# Reading a nanobody interface on a Bradyrhizobium transposase

The starting design is a 116-residue nanobody that lies against a helical face of its target, a transposase from Bradyrhizobium (possibly just one domain of it). All structures and changes in binding described here come from computation, not measurement.

Target sequence: MTSRADKLGRIVSLVKLQLRLSEWQLAHLRQQEQTLQDEQAWLVGALNEGKPPVGSSSESIARRLTKTSVGARAVQERASRQLDQVRSENRRVKQLEEVAKAALADKRRDAEKRSLEEMTGIHPAVRDWTPRPASRNKT

Starting design: EVKLVESGGGLVQPGGSLRLSCAASGSIVRLLLMGWYRQTPGKQRDLVADITIDGPTKYGDSVKGRFTISRDNTKNTVYLQMNSLKPEDTAVYYCYGIDSSRTVYWGQGTQVTVSS

Folding the sequences together gives this model.
């Protein structure tokens, strides 16, 4: 029989793996954001310093900057939502870990109680004589 | 669909090394994360290490500096090099993978025993 502590331990492991995937997705979004921010900085520099790439106009660079800025904002909003999800999942993991820890402690106390009861029952000082062994098994 | 097959476990002396492998087969599903958890009797599973499809790794605190995880995306295989093994590393090591649908796949587990 799978104990409650064992079942809870498996659930905790699953939720931790889901959190790990969510953390990876957040890191990916932050990398995308950094890439777009770097492009913004480069495009601003090109407009301000008059050093556009070969074959580009200031108007075309300004259009790229607008498009890149819209994309960066969208990625920032996705990253913010993903961060909230990571925080929520982390709270869920911590809650489940406490429940699983309590269930494991209960399991240990029950096992220790049974072990002590077996030792007490093994000490024949309370029973100095041999009872009728066959009659007790049948009744 | 996806099956994870672990190999490389066994018995080793303290200070020794082992290399675990875990291969995913039977599907074209991409596994975004692959790695290992380990479990000792009476304890919860602990993260050992994992690695994302694009390379970033994560290690449990007790194994940092001693274990190295890597993966071969063309073979859908993850490897764990375990060096400087200690008796507390004794556990069943479970491979896992997670796909883009958030489905988790577990291996059957492989026993690692570090004992004199």
């Amino acid at each position: 029989m799978t104990s409650r502590a064992d079942k809870l331990g498996r659930i905790v492991s699953l939720v931790k793996l889901q959190l790990r995937l969510s953390e990876w997705q957040l890191a990916h979004l932050r990398q995308q954001e950094q890439t777009l921010q770097d492009e913004q900085a480069w495009l601003v520099g090109a407009l301000n310093e008059g050093k556009p790439p070969v074959g580009s106009s200031s108007e075309s660079i300004a259009r790229r900057l607008t498009k890149t800025s819209v994309g960066a904002r969208a990625v920032q909003e996705r990253a913010s939502r993903q961060l909230d999800q990571v925080r929520s999942e982390n709270r869920r993991v911590k809650q489940l870990e406490e429940v699983a820890k309590a269930a494991l402690a209960d399991k240990r106390r029950d096992a220790e109680k049974r072990s002590l009861e077996e030792m007490t029952g093994i000490h024949p000082a309370v029973r100095d004589w041999t009872p009728r062994p066959a009659s007790r098994n049948k009744t | 669909e996806v099956k994870l097959v672990e190999s490389g476990g066994g018995l080793v002396q303290p200070g020794g090394s082992l290399r675990l492998s875990c291969a995913a087969s039977g599907s074209i599903v991409r596994l975004l994360l692959m790695g290992w958890y380990r479990q000792t009797p009476g304890k919860q599973r602990d993260l050992v290490a994992d690695i994302t499809i694009d390379g970033p790794t994560k290690y449990g605190d007790s194994v940092k500096g001693r274990f190295t995880i890597s993966r071969d995306n063309t073979k859908n295989t993850v490897y764990l090099q375990m060096n400087s093994l200690k008796p507390e590393d004794t556990a069943v090591y479970y491979c896992y993978g997670i796909d883009s649908s958030r489905t988790v796949y577990w291996g059957q587990g492989t026993q690692v025993t570090v004992s004199s």

Residues are numbered sequentially along each chain, without an antibody numbering scheme, and every mutation is in the binder.

The binder's Tyr37, Tyr96, Ile98, Val104 and Trp106 gather around target Leu17, with Val104 also reaching Leu14. In CDR1, Leu32 rests on target Leu21 and Trp24, and Leu33 on Arg20. In CDR2, Asp50 and Lys58 flank target Arg20, while Thr52 and Asp54 meet Trp24. Arg102, in CDR3, hydrogen-bonds to target Gln18, Ser22 and Gln25.

## The polar contacts of CDR2 and CDR3

Round 1 changes lysine 58 to glycine and arginine 102 to glutamine. The predicted effect is strongly negative. The variant has no reliable placement on the target, so only the old contacts can guide us. Glycine removes a side chain that lay against target Arg20, and glutamine is shorter than arginine and uncharged.

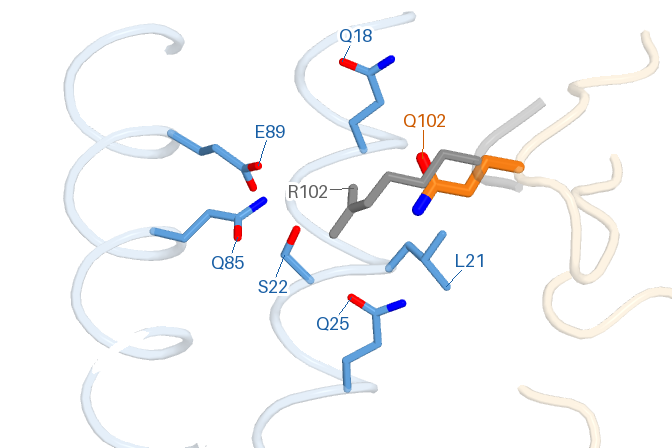
Arginine 102 to glutamine near target Gln18, Ser22 and Gln25, with the old side chain gray, the new one orange and target residues blue. Only one of the repeated predictions is pictured each time, with dashes for its possible hydrogen bonds; the discussion ignores those that don't recur across predictions.

In round 2, leucine 33 to threonine and aspartate 54 to asparagine are predicted to destabilize the complex greatly. No dependable pose emerges. Threonine offers target Arg20 less nonpolar surface, and asparagine may be a weaker hydrogen-bond acceptor for Trp24.

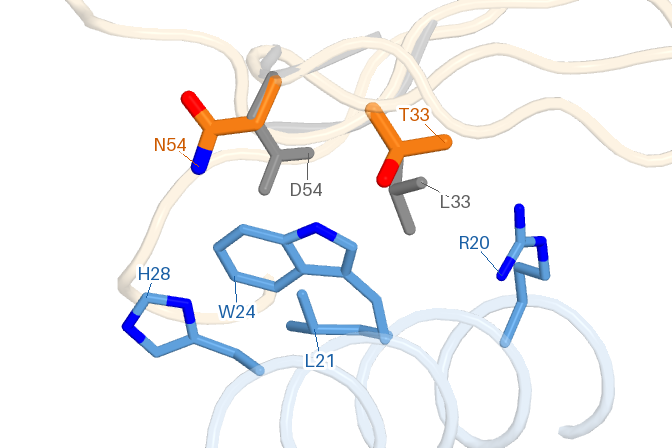
Leucine 33 to threonine and aspartate 54 to asparagine, laid onto the earlier pose near target Arg20 and Trp24.

Round 3 pairs aspartate 54 to tryptophan with arginine 102 to histidine, and predicted affinity decreases sharply. The binder's position becomes uncertain. Tryptophan cannot accept a hydrogen bond from target Trp24 as aspartate can, and histidine lacks arginine's reach.

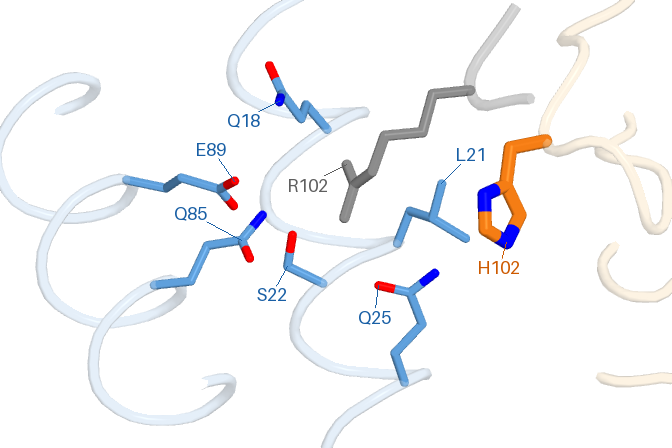
Arginine 102 to histidine near target Gln18, Ser22 and Gln25.

With aspartate 50 to glutamine and arginine 102 to isoleucine in round 4, predicted affinity is far lower. Again the complex cannot be modelled with confidence. Glutamine cannot keep the salt bridge to target Arg20, and the isoleucine side chain makes no hydrogen bonds.

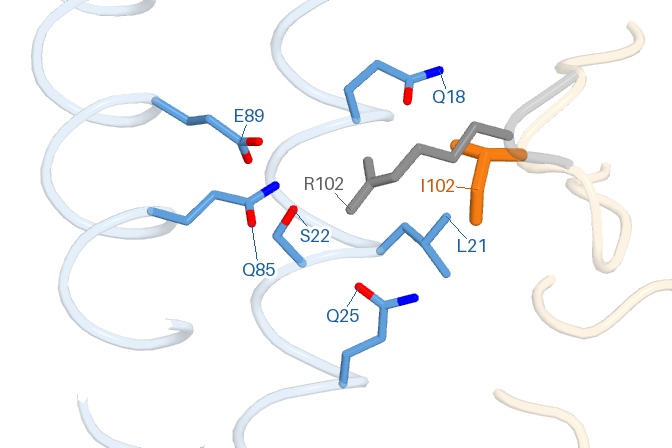
Arginine 102 to isoleucine, laid onto the earlier pose near target Gln18, Ser22 and Gln25.

Round 5, isoleucine 98 to phenylalanine with arginine 102 to asparagine, is expected to reduce affinity severely. It yields no trustworthy pose. A rigid ring may crowd target Leu17, or asparagine may fall short of arginine's partners. Since the mutations so far come in pairs, none can be blamed alone.

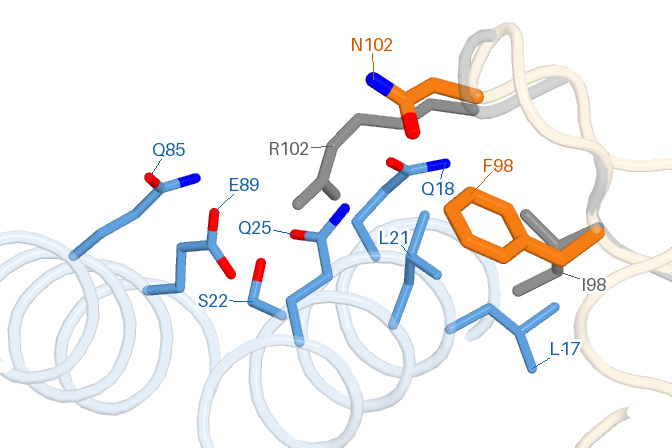
Isoleucine 98 to phenylalanine and arginine 102 to asparagine, laid onto the earlier pose near target Leu17, Gln18 and Ser22.

## Along the helix from Leu14 to Ser22

Round 6 changes isoleucine 98 to methionine and valine 104 to leucine. The pair is predicted to stabilize the complex, and this variant becomes the working design. Where Ile98 met only target Leu17, Met98 also reaches Gln18 and Leu21, while Leu104 keeps valine's partners, Leu14 and Leu17. Longer nonpolar side chains probably cover this surface more fully. Binder Arg102 gives up its contact with Leu21 and its hydrogen bonds to Gln18, and now forms a salt bridge with target Glu89.

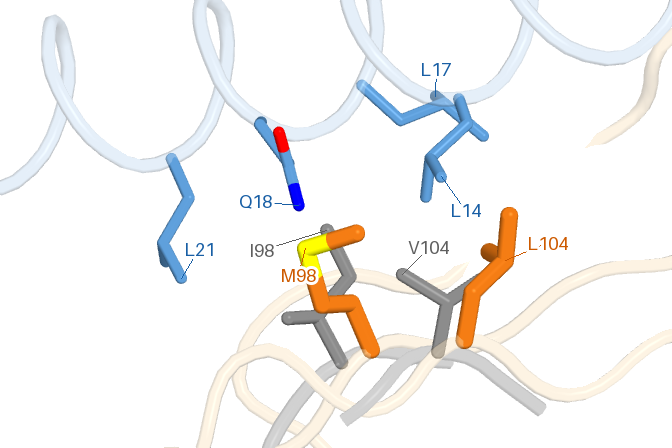
Isoleucine 98 to methionine and valine 104 to leucine beside target Leu14, Leu17, Gln18 and Leu21.

In round 7, lysine 58 to arginine and arginine 102 to lysine are expected to enhance affinity. Both are carried forward. Lys102 preserves the hydrogen bond to target Ser22 and the salt bridge to Glu89, and its backbone regains a hydrogen bond to Gln18. Arg58 lies against target Arg20 despite their like charges, an arrangement that flat guanidinium groups can tolerate. Either mutation could supply the gain.

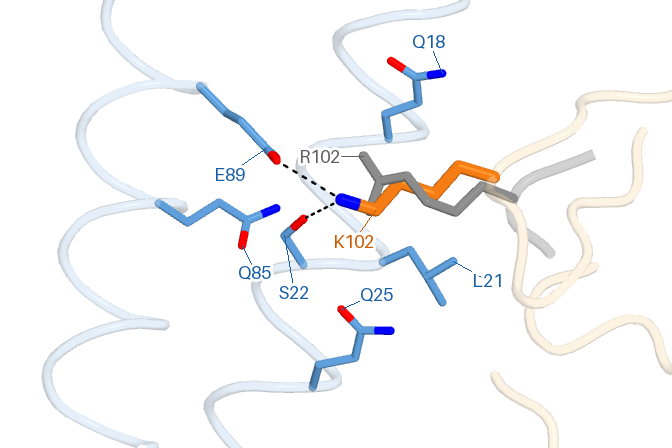
Arginine 102 to lysine among target Gln18, Ser22 and Glu89.

Round 8 makes one mutation, leucine 104 to lysine, and the predicted effect is very negative. The binder no longer settles convincingly on the target. Leu104 sat against target Leu14 and Leu17, where a charged amine would probably lose water without finding a partner.

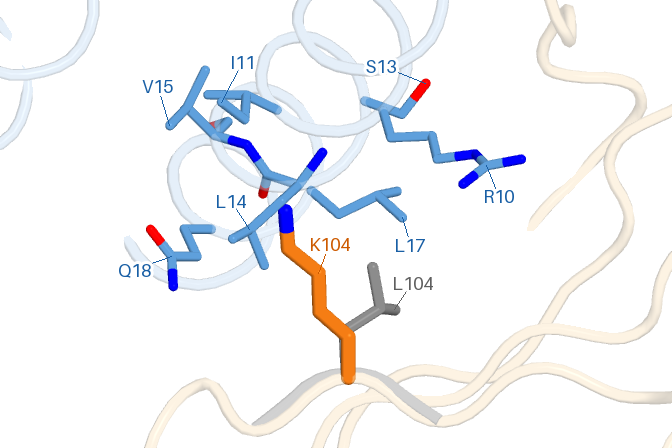
Leucine 104 to lysine, laid onto the earlier pose near target Leu14 and Leu17.

## Trp24 and the surface around Leu17

Threonine 52 to proline and isoleucine 53 to tyrosine, in round 9, leave predicted affinity essentially unchanged. The working design stays as it is. Both positions still touch target Trp24. Proline loses threonine's hydrogen bond, while binder Asp54 trades its packing on Trp24 for a backbone hydrogen bond, so the changes may offset one another.

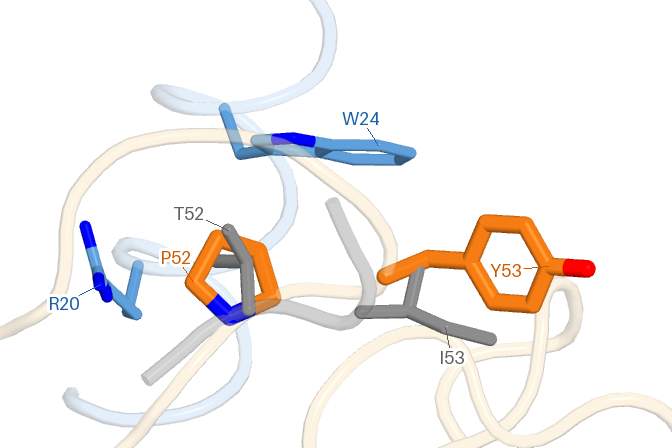
Threonine 52 to proline and isoleucine 53 to tyrosine near target Arg20 and Trp24.

Round 10 returns leucine 104 to valine, and predicted affinity decreases. Valine touches the same target residues, Leu14 and Leu17, and binder Lys102 even gains contact with Leu21, so the contacts alone do not explain the drop. Leucine presumably fills the space better, which suggests it contributed in round 6.

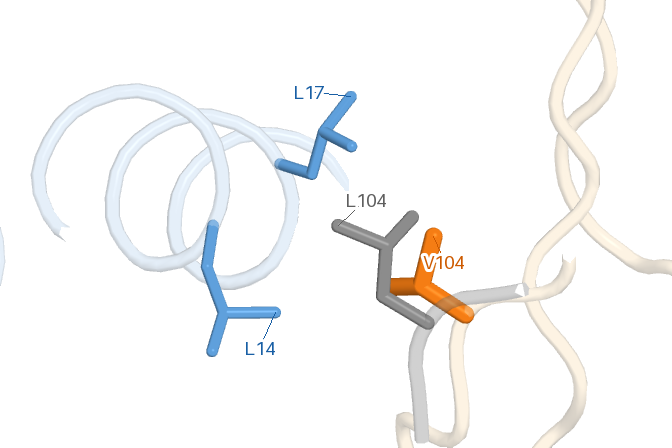
Leucine 104 to valine beside target Leu14 and Leu17.

In round 11, threonine 52 to serine with tyrosine 96 to leucine is predicted to destabilize the complex considerably. No credible pose remains. Serine keeps a hydroxyl but offers target Trp24 less surface, and leucine removes an aromatic ring from beside Leu17.

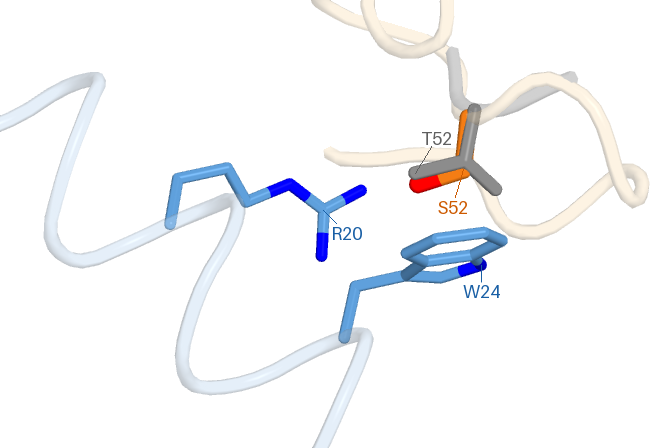
Threonine 52 to serine, laid onto the earlier pose near target Arg20 and Trp24.

Round 12 changes tyrosine 96 to phenylalanine. Predicted affinity increases, and Phe96 joins the working design. The ring still rests on target Leu17, while binder Leu33 gains contact with Leu17 and Asp50 with Arg20. The hydroxyl made no hydrogen bond to the target, so removing it plausibly lets this nonpolar patch close more snugly.

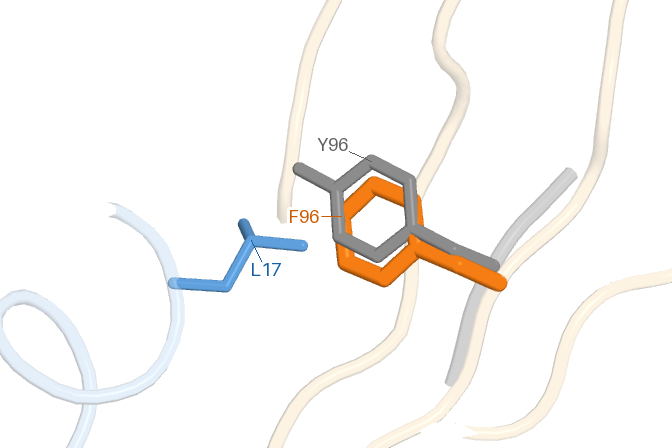
Tyrosine 96 to phenylalanine beside target Leu17.

## Around Arg20, Leu21 and Glu89

After arginine 58 to lysine and lysine 102 to asparagine in round 13, predicted affinity is lower. Lys58 still lies on target Arg20, but Asn102 only grazes Gln18 and Leu21. Losing the bonds to target Gln18, Ser22 and Glu89 is the likelier cause, though position 58 may share in it.

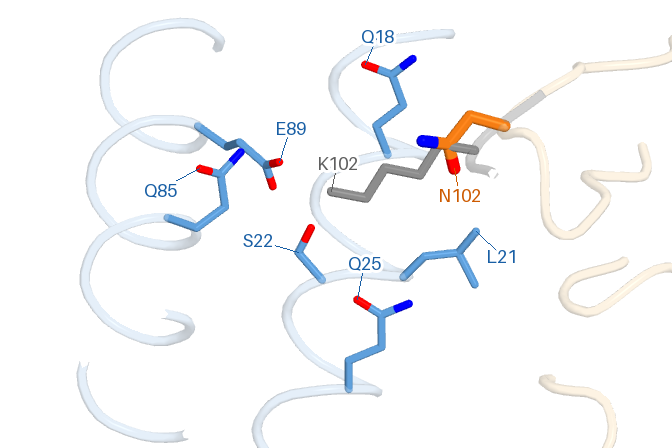
Lysine 102 to asparagine near target Gln18, Leu21, Ser22 and Glu89.

Round 14, leucine 33 to phenylalanine with aspartate 50 to phenylalanine, has a large negative predicted effect. The binder cannot be placed reliably. The salt bridge to target Arg20 is no longer possible, and the bulky rings may not fit beside Leu17 and Arg20.

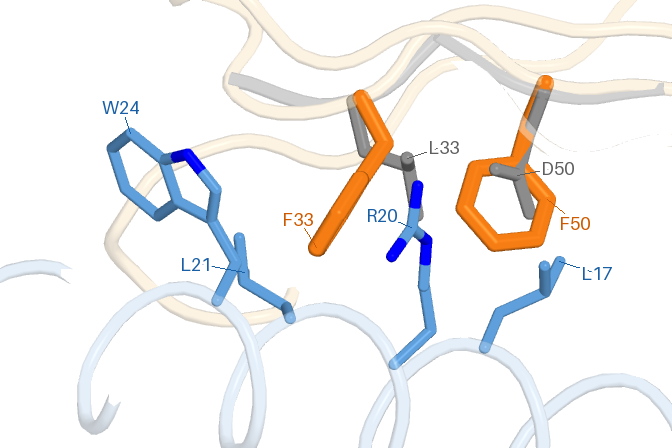
Leucine 33 and aspartate 50 to phenylalanine, laid onto the earlier pose near target Leu17 and Arg20.

In round 15, methionine 98 to valine and lysine 102 to glutamine are expected to reduce affinity greatly. Val98 keeps target Leu17 and Leu21 but loses Gln18, and Gln102 forfeits lysine's hydrogen bonds and salt bridge. Binder Leu32 also leaves Leu21. A new hydrogen bond from the backbone of binder Pro56 to target Arg20 apparently cannot compensate.

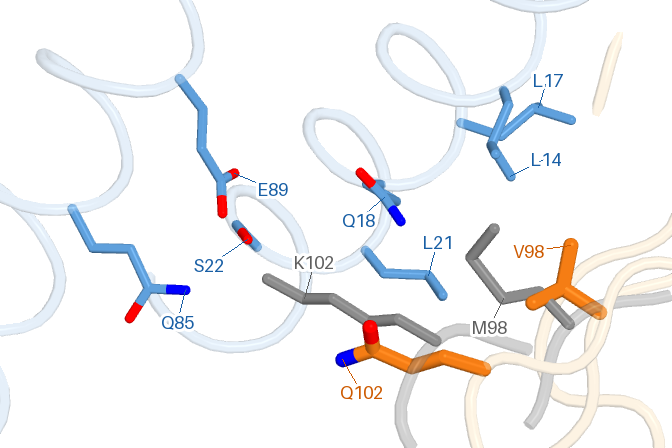
Methionine 98 to valine and lysine 102 to glutamine near target Leu17, Gln18, Leu21 and Glu89.

Round 16 changes leucine 32 to tryptophan and arginine 58 to aspartate. Predicted affinity is much lower. Trp32 keeps target Trp24 but loses Leu21, and the backbone of binder Lys102 loses its bond to Gln18. Although aspartate complements target Arg20 in charge, Asp58 scarcely reaches it, so length may matter more here.

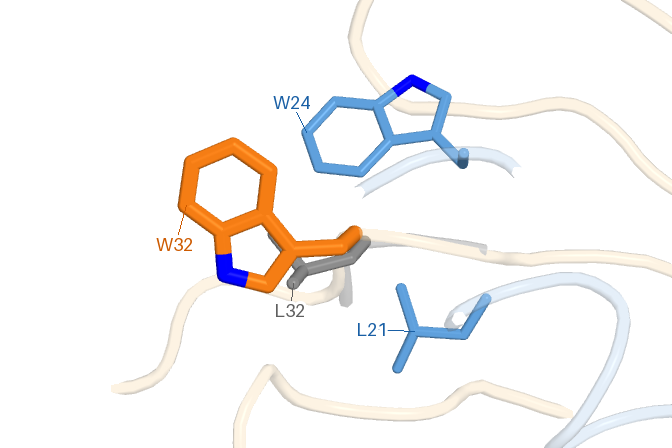
Leucine 32 to tryptophan beside target Leu21 and Trp24.

In round 17, threonine 57 to isoleucine and phenylalanine 96 to glycine are predicted to destabilize the complex severely. The pose is left undefined. Thr57 only brushed target Arg20, so stripping the ring away from Leu17 is the more plausible cause.

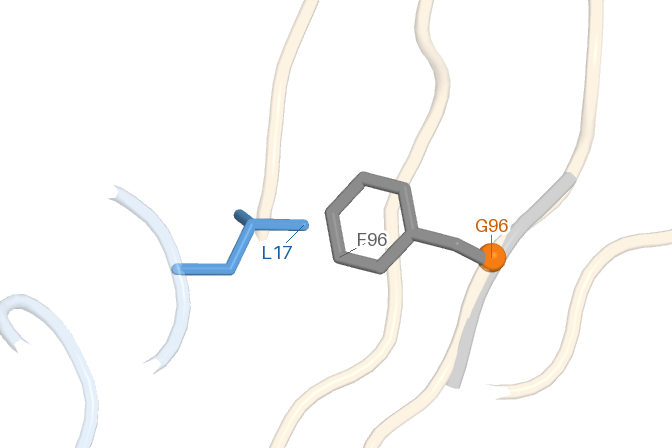
Phenylalanine 96 to glycine, laid onto the earlier pose near target Leu17.

## The whole complex

The best design comes from round 12 and differs from the start by Arg58, Phe96, Met98, Lys102 and Leu104. Its predicted affinity is far higher, although the modelled interface carries only moderate confidence.

Final design: EVKLVESGGGLVQPGGSLRLSCAASGSIVRLLLMGWYRQTPGKQRDLVADITIDGPTRYGDSVKGRFTISRDNTKNTVYLQMNSLKPEDTAVYYCFGMDSSKTLYWGQGTQVTVSS

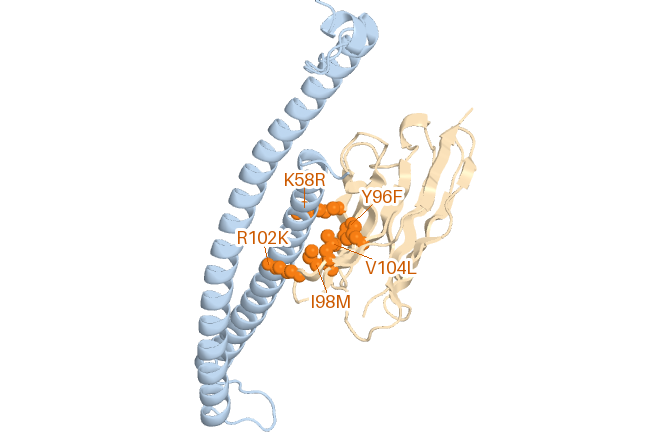
The final complex, with the target pale blue, the binder pale orange and side chains that differ from the start as orange spheres.

## What this target asks of a binder

The predictions favor close nonpolar packing around target Leu14, Leu17 and Leu21. Single mutations give the firmest evidence, with phenylalanine preferred to tyrosine at binder position 96, and leucine to valine or lysine at 104. Paired mutations suggest flexible methionine at 98 and keeping the leucines at 32 and 33.

Around that core, the predictions favor a long, positive side chain at binder position 102 to reach target Ser22 and Glu89. Target Arg20 appears to suit aspartate at 50 and a long side chain at 58, while Trp24 takes packing and hydrogen bonds from positions 52 to 54, with some room for substitution.

The changes to avoid, on this computed evidence, are a charge at 104, loss of the ring at 96, a shorter or neutral residue at 102, and bulky rings in place of the side chains at 32, 33 and 50.